# Shaping a nanobody against a bacterial antibiotic biosynthesis monooxygenase

The starting design is a 121-residue nanobody that rests all three CDR loops on its target, a bacterial antibiotic biosynthesis monooxygenase. All structures and binding outcomes here are computer predictions, not measurements.

Starting nanobody: QVQLVETGGGLVQPGGSLRLSCTASGFTSNTLSLNWVRQAPGKGLEWLSSIFLAFNDITYADSVKGRFTISRDNAKNTLYLQMNSLQPDDTAVYFCAREVNSYDGDTRYYWGQGTQVTVSS

Target: MYGLIGKMRATRGQRDAMMDVLLASTGAMPGCLSYIIATDPADADAIWVTEVWTDQASHKASLQLPEVQAAIAKARPIIAGFEFQVETHPVGGFGLPAPEKGS

Predicted complex (target, then binder):
């Protein structure tokens, strides 16, 4: 599994708009196992995005989907920064499919 | 002090390939995107490709799709542009740039000094 954990900051007053844009793009994305958007309780302008994918290739392919491209275009002007991007290799957990056969 | 330094330009024959590198140093600002832009002689700036860091989203201008590939190596703080099937109209100075949005939504770009690519027989 391929994981991403990121913290983004919205431009002034735009955090709710940024969450709405990102939530609108969480529909059917092949290979997406989890896509969680959360506010930061200590930072009114920040959100956290936690993603789990079957593999990195599925994540790359999702970015070519027209609805994902439209969401990225809408988000671009209202993101003030991207403070963290951490790649992880998730091994499983509650709410995820069981690890492939070898678990 | 922020710096962007491009390398890898040069003279190449039509149909040839080059790989450009852009090494960043001194950045403490939030970066939104990593970009390649070119300026042909007597023309304005032409955006070529970007990586949007929030989603690791890669986009290309139509003029270079299928021929150019953007990539990065975070450990080396380096951005790459692999250019294949080069043609004379790809002759330009090639720049890397970093996009930073302010909290107030003002966009700023930091630019390298550029590297010359010349495609000629």
């Amino acid at each position: 599994m391929y994981g991403l954990i990121g913290k983004m900051r919205a431009t002034r007053g735009q955090r709710d708009a940024m969450m709405d844009v990102l939530l609108a793009s969480t529909g059917a994305m092949p290979g997406c196992l989890s896509y969680i958007i959360a506010t930061d309780p200590a930072d009114a302008d920040a959100i956290w995005v936690t993603e789990v994918w079957t593999d990195q290739a599925s994540h790359k392919a999702s970015l070519q989907l027209p609805e994902v491209q439209a969401a990225i275009a809408k988000a671009r002007p209202i993101i003030a920064g991207f403070e963290f991007q951490v790649e992880t290799h998730p091994v499983g957990g509650f709410g995820l499919p069981a690890p492939e056969k070898g678990s | 002090q922020v710096q962007l330094v491009e390398t890898g330009g040069g003279l190449v024959q039509p149909g040839g390939s080059l790989r450009l590198s852009c090494t960043a140093s001194g950045f403490t600002s939030n970066t939104l995107s990593l970009n390649w832009v070119r300026q042909a002689p007597g023309k304005g700036l032409e955006w070529l490709s970007s990586i949007f860091l929030a989603f690791n989203d890669i986009t290309y201008a139509d003029s270079v799709k299928g021929r150019f590939t953007i990539s990065r190596d975070n450990a080396k703080n380096t951005l790459y542009l692999q250019m294949n099937s080069l043609q004379p109209d790809d002759t330009a100075v090639y720049f890397c740039a970093r996009e930073v949005n302010s909290y107030d939504g003002d966009t700023r770009y930091y630019w390298g000094q550029g590297t010359q690519v010349t495609v000629s027989s």

Numbering runs sequentially along each chain, with no antibody scheme. In CDR1, L32 touches target I79 and S33 hydrogen-bonds to target R76. In CDR2, F52 and F55 lie against the target's helices, while L53 and A54 meet target F82 on a strand. In CDR3, E99 and D104 form salt bridges with target R76 and R12, respectively.

Each variant is made from the baseline, the best nanobody so far.

## 1. L32->I and N101->R

Where does L32->I with N101->R stand against the starting design? Ahead in predicted binding, so both mutations enter the baseline.

In CDR1, I32 keeps target I79 and adds A80. In CDR3, R101 preserves the hydrogen bonds to the target backbone at R76 and I79, and also lies against T11, P77 and A80. The broader packing probably helps, though neither mutation can be credited alone.

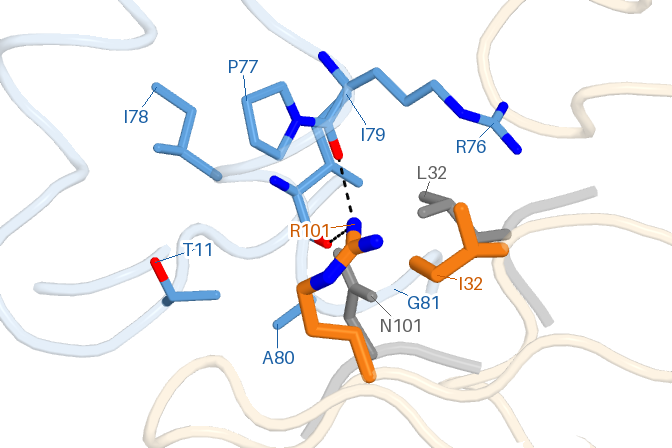
N101->R and L32->I near target T11, R76, P77, I79 and A80, with old side chains gray, new ones orange and target residues blue. Here and below, any dashes link polar atoms that lie close in one sampled model; the description keeps to bonds found in a majority of the models.

## 2. S29->R and G105->Q

Are S29->R and G105->Q tolerated without loss of affinity? No, predicted affinity falls, and the baseline stays.

In CDR1, R29 gains a salt bridge with target E83 but loses a backbone hydrogen bond to F82 and approaches the positive R9. In CDR3, Q105 hydrogen-bonds to target T11, and R101 now sits near target R76. The lost bond and crowded charges may outweigh the gains.

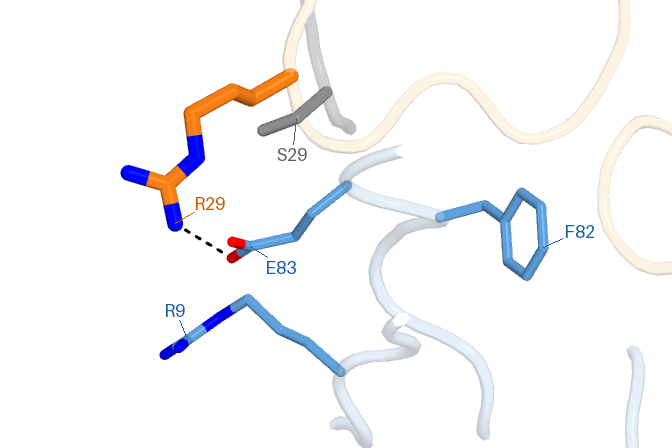
S29->R beside target R9, F82 and E83.

## 3. F55->I and D57->L

Do F55->I and D57->L tend to improve or spoil binding? The pair is predicted to spoil it and is dropped.

Both new CDR2 side chains settle on target L63 and I72, giving up the ring's contact with target L22 and the aspartate's hydrogen bond to Q69. Hydrophobic character alone seems insufficient at these helices.

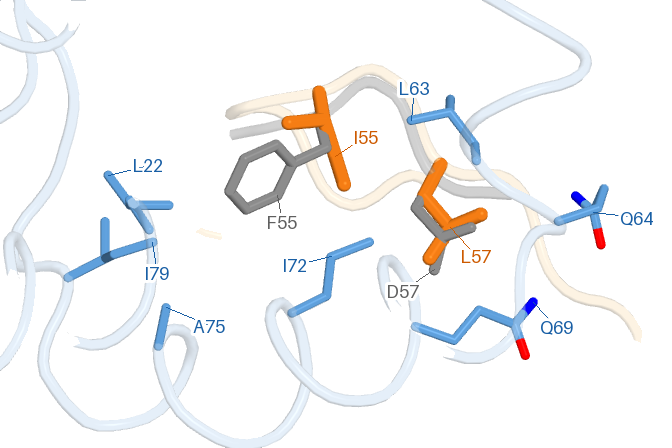
F55->I and D57->L among target L22, L63, Q69 and I72.

## 4. D57->Y

How does D57->Y compare with the baseline? It is about level in predicted binding, so D57 stays.

Tyrosine trades the hydrogen bond to target Q69 for packing across L63 and Q69, while keeping I72. The two kinds of contact appear roughly to balance.

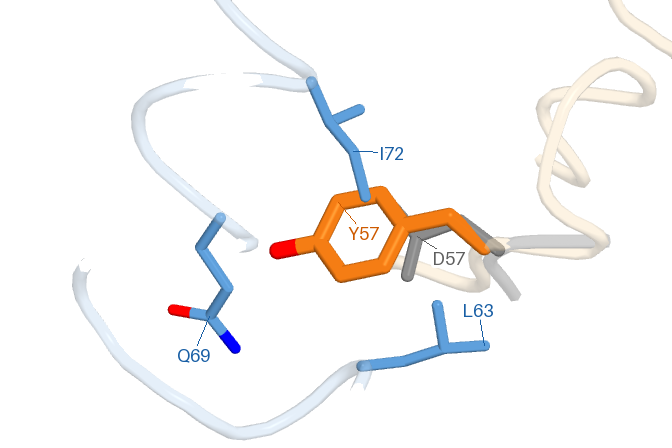
D57->Y beside target L63, Q69 and I72.

## 5. F52->L

Can the nanobody take F52->L without losing affinity? Yes, predicted affinity even improves, and L52 joins the baseline.

The smaller CDR2 side chain keeps target R76 but lets go of I72. Binder R101 leaves target A80 and comes close to R76. These contacts do not explain the gain.

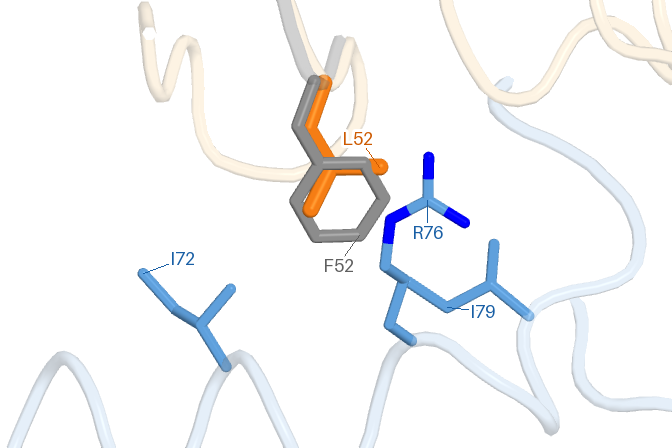
F52->L beside target I72, R76 and I79.

## 6. R101->Q

Does R101->Q help or harm binding? It is predicted to harm it greatly, and R101 stays.

Arginine lies along target T11 and P77 and bonds to the backbone of R76 and I79. Glutamine also donates hydrogen bonds but may be too short to do both jobs. The variant cannot be placed reliably, so its contacts are unknown.

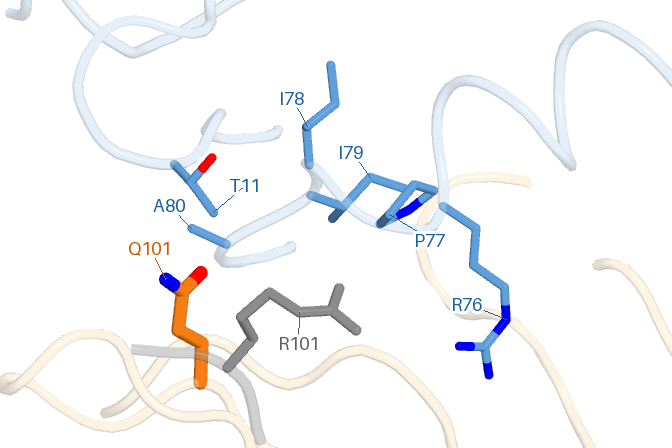
R101->Q, laid onto the baseline's pose, near target T11, R76, P77 and I79.

## 7. D57->G

Where does D57->G stand against the baseline? Behind in predicted binding, so it is set aside.

Glycine loses the contacts with target Q69 and I72 and only grazes L63, although binder R101 regains target A80. Since tyrosine is tolerated here, position 57 seems to need a side chain that reaches the helix, but no particular charge.

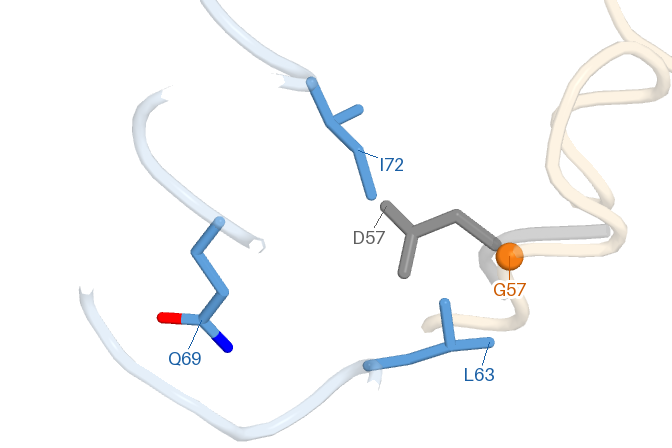
D57->G near target L63, Q69 and I72.

## 8. S102->M and G105->P

Is affinity preserved with S102->M and G105->P? No, computed affinity drops, and neither is kept.

The original CDR3 residues only brush target T11 and, for S102, A80. Neither replacement holds a lasting contact. Binder L52 gains target I79 and binder R101 rearranges its contacts, but binder Y103 loses its backbone bond to target R12. Proline's rigidity or methionine's bulk may reshape the loop.

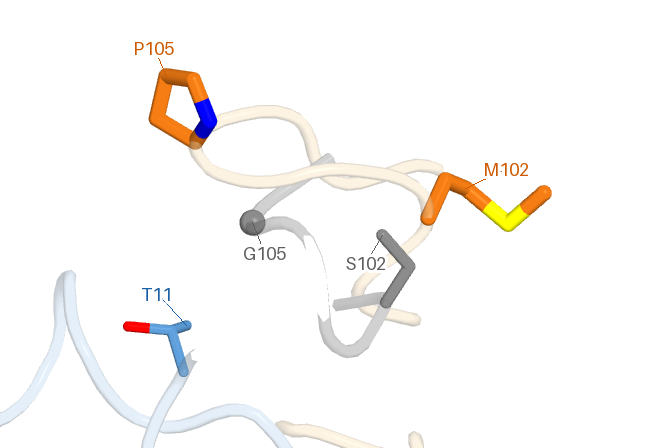
S102->M and G105->P near target T11.

## 9. E99->D

Does E99->D tend to strengthen or weaken binding? It weakens predicted binding sharply, so E99 stays.

Aspartate keeps the negative charge in CDR3, yet the salt bridge with target R76 disappears. Being one methylene shorter probably leaves the carboxylate out of reach.

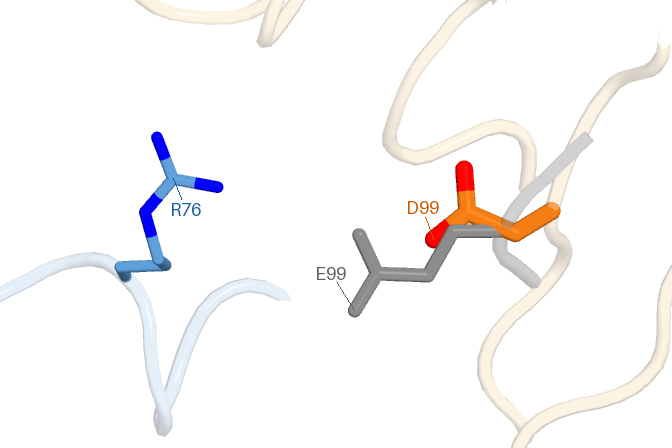
E99->D near target R76.

## 10. A54->W and Y103->R

Where do A54->W and Y103->R put the design? Ahead of the baseline in predicted binding, and both are carried forward.

A54 touches only target F82. Tryptophan spreads over the target's strands at G6, K7, M8, V49, F82 and Q85, with a backbone hydrogen bond to Q85. In CDR3, R103 keeps the backbone bond to target R12 and exchanges tyrosine's other contacts for salt bridges with D43 and D45 and packing against the like-charged R9. Burying the large ring plausibly helps, but the two mutations act together here.

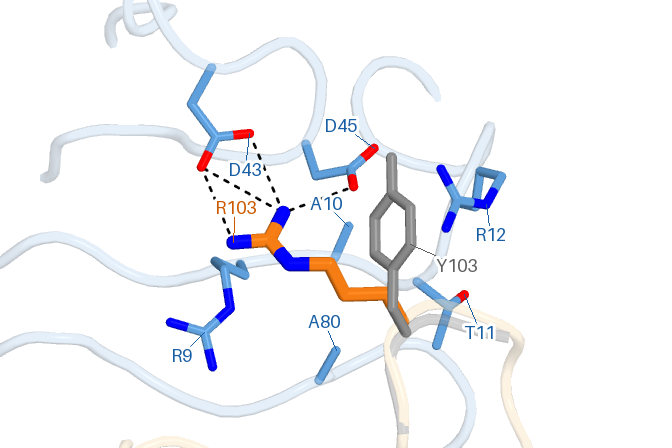
Y103->R among target R9, R12, D43 and D45.

## 11. R101->F and G105->T

Are R101->F and G105->T tolerated? No, much of the predicted affinity is lost, and the baseline holds.

F101 touches only target A80, and its ring cannot replace arginine's hydrogen bonds. T105 finds no stable partner. Binder R103 and D104 also lose their bonds to target R12, suggesting that the disturbance spreads along CDR3.

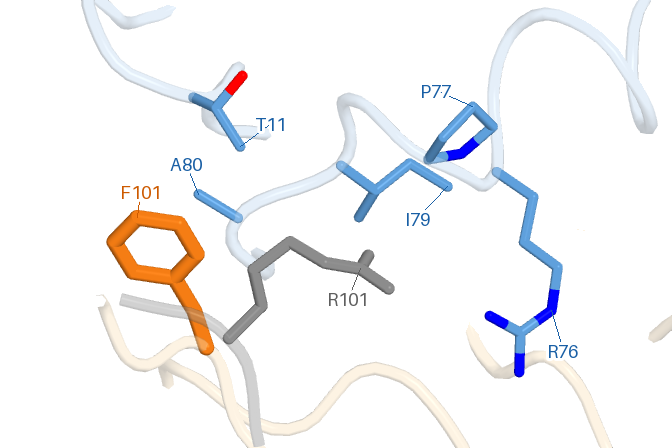
R101->F near target T11, R76, P77, I79 and A80.

## 12. R101->G

Does R101->G improve or spoil binding? It is predicted to spoil it badly and is discarded.

Glycine gives up arginine's packing and hydrogen bonds, leaving a faint touch on target A80. CDR1 and CDR2 contacts shift too: the backbone bond to target F82 passes from binder S29 to T31. R101 may help seat the whole nanobody.

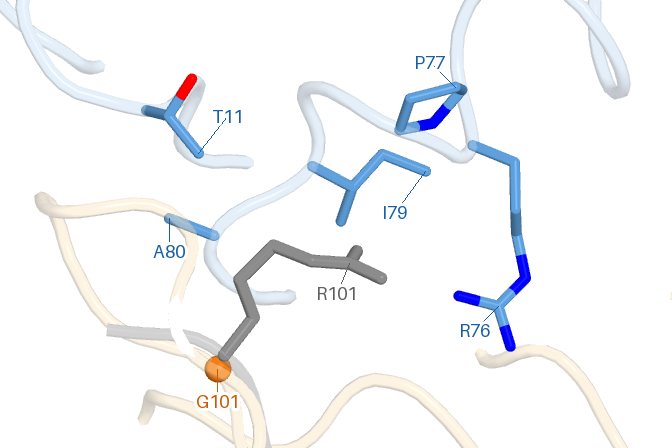
R101->G near target T11, R76, P77, I79 and A80.

## 13. W54->Q and R103->Q

How does W54->Q with R103->Q compare with the baseline? It falls behind in modelled binding, and neither is adopted.

Q54 touches target M8, I79 and F82 and bonds to the G81 backbone, but covers less of the strands. Q103 keeps the backbone bond to target R12 and replaces the salt bridges with hydrogen bonds to A10 and D45. Either change could account for the decline.

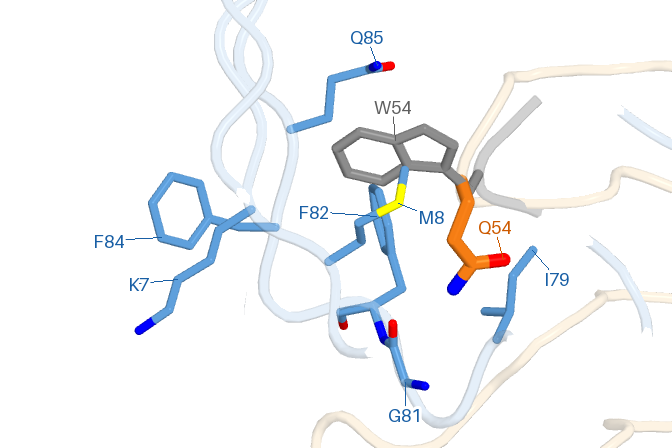
W54->Q among target M8, I79, G81, F82 and Q85.

## 14. R103->D

Is R103->D tolerated without loss of affinity? Yes, predicted affinity is about unchanged, and the baseline keeps R103.

The target offers both charges here. Arginine pairs with target D43 and D45 while sitting near R9, whereas aspartate pairs with R9 while sitting near D45. Both keep the backbone bond to target R12, which may matter more than charge. This also hints that W54 drives the gain in variant 10.

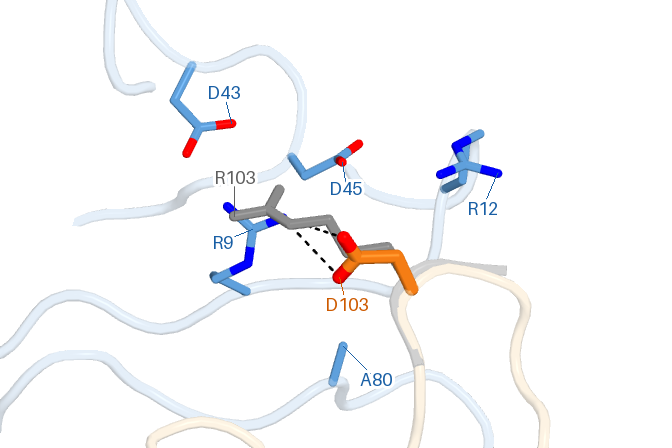
R103->D among target R9, R12, D43 and D45.

## 15. W54->D and R103->Y

Do W54->D and R103->Y help or hurt binding? They hurt predicted binding severely and are dropped.

No dependable placement emerges, so the new contacts are unknown. Tyrosine occupies position 103 in earlier baselines, which makes D54 the likelier cause. It puts a small, charged group where tryptophan covers hydrophobic target M8, V49 and F82.

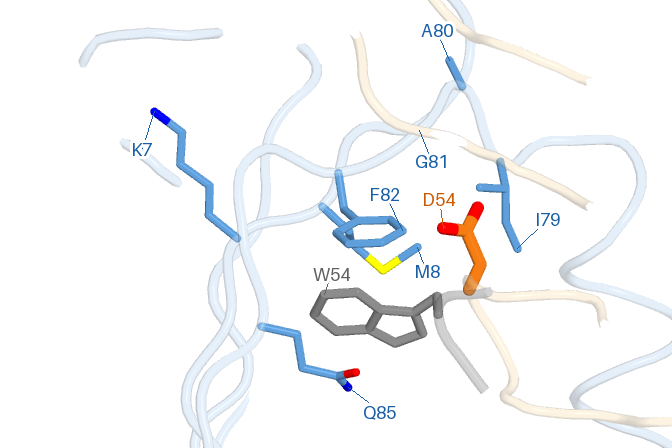
W54->D, laid onto the baseline's pose, near target K7, M8, F82 and Q85.

## 16. F55->R and R101->S

Where does F55->R with R101->S stand? Far behind in predicted binding, leaving the baseline unchanged.

The pair removes both the ring that sits among target L22, I72, A75 and I79 and the arginine that bonds to the target backbone. Either loss could be costly, and the variant's placement is too uncertain to show what replaces them.

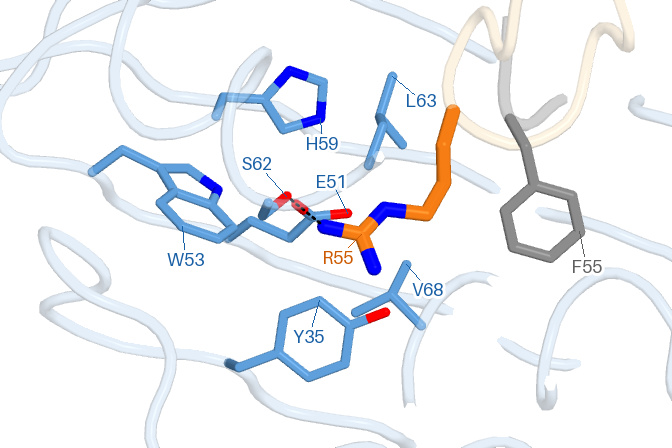
F55->R with target Y35, E51, H59, L63 and V68.

## 17. R101->Y

Does affinity survive R101->Y? No, predicted affinity falls steeply, and R101 stays.

Tyrosine lies against target T11 and A80 and bonds to the R12 backbone, abandoning R76 and I79. Binder R103 and D104 lose their bonds to target R12, and R103 its bridge to target D43. A large hydrogen-bond donor is apparently not enough without arginine's geometry.

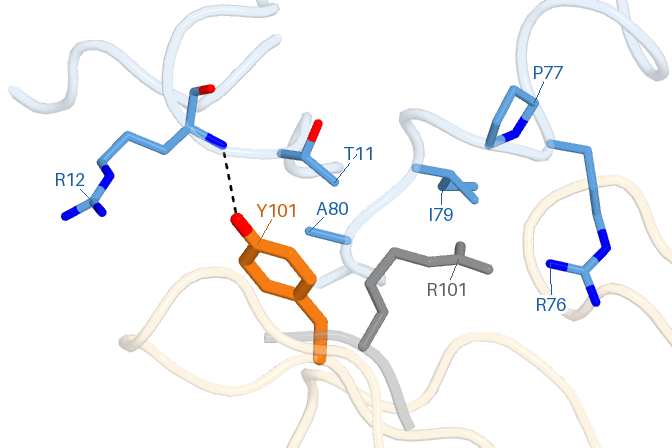
R101->Y near target T11, R12, R76, I79 and A80.

## 18. S29->F and F55->Y

Do S29->F and F55->Y tend to improve or spoil binding? They are predicted to spoil it greatly, and neither is kept.

F29 retains the backbone bond to target F82 and touches E83, but loses serine's hydrogen bonds to R9. Y55 leaves the hydrophobic patch for target H59 and L63, bonding to Y35 and E51. Binder W54 also loses part of its strand contact. The added hydroxyl may draw CDR2 out of place, though F29 could share the blame.

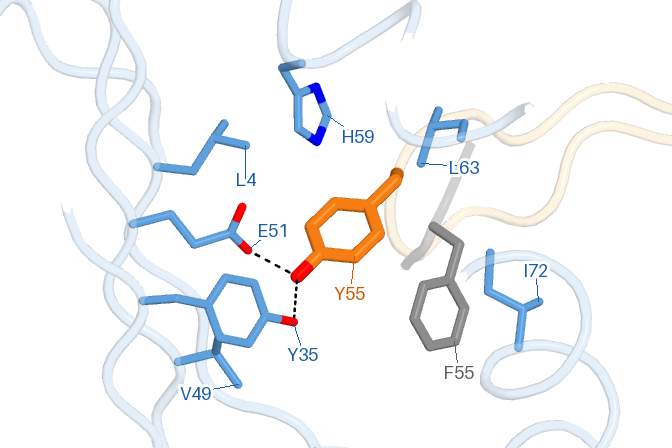
F55->Y among target Y35, E51, H59, L63 and I72.

## 19. F55->K

Where does F55->K stand against the baseline? Far behind in predicted binding, so F55 stays.

Lysine keeps target I72 but trades L22, A75 and I79 for L63, V68 and a hydrogen bond to Y35. Binder W54 shifts from target G6, K7 and V49 toward L22 and I72. Phenylalanine therefore seems both to fill the helical patch and to keep its neighbor on the strands.

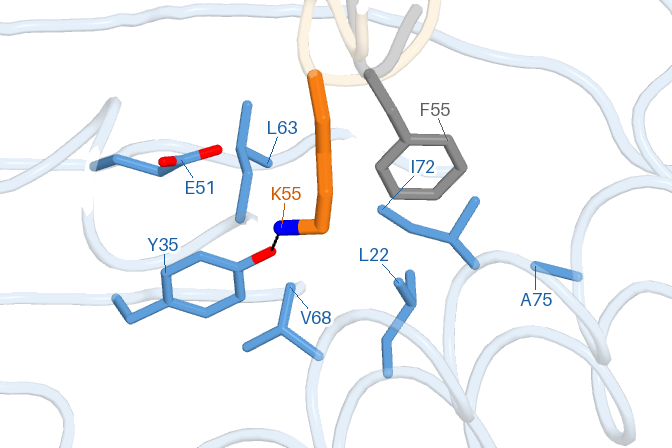
F55->K among target L22, Y35, L63, V68 and I72.

## The resulting design

The best design is variant 10, which carries L32->I, F52->L, A54->W, N101->R and Y103->R. Its predicted binding is far better than that of the start, and its modelled interface is moderately confident.

Final nanobody: QVQLVETGGGLVQPGGSLRLSCTASGFTSNTISLNWVRQAPGKGLEWLSSILLWFNDITYADSVKGRFTISRDNAKNTLYLQMNSLQPDDTAVYFCAREVRSRDGDTRYYWGQGTQVTVSS

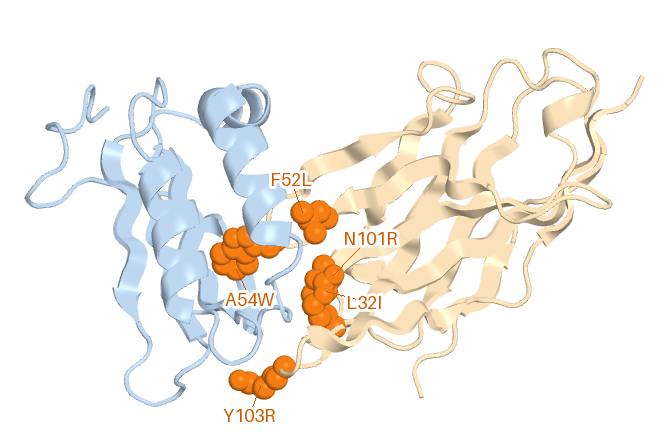
The whole final complex, with the target pale blue, the nanobody pale orange and side chains that differ from the start as orange spheres.

## What this target wants from a binder

In CDR2, the predictions favor two neighboring hydrophobic rings: W54 across the target's strands and F55 against its helices. They prefer leucine to phenylalanine at binder position 52, and accept aspartate or tyrosine at 57. In CDR1, the favored design has a small, polar S29 bonding to target R9 and F82, and an aliphatic I32 against target I79 and A80, though neither position is tested alone.

In CDR3, they favor reach. E99 spans the gap to target R76, and R101 combines packing with hydrogen bonds to the target backbone. Binder position 103 takes either charge, with its backbone bond to target R12 intact in both cases.

The predictions argue against replacing binder R101, shortening E99 or removing the side chain at 57. They also disfavor polar or charged replacements for W54 and F55, and bulkier residues at 29, 102 and 105, although most of that evidence comes from paired mutations.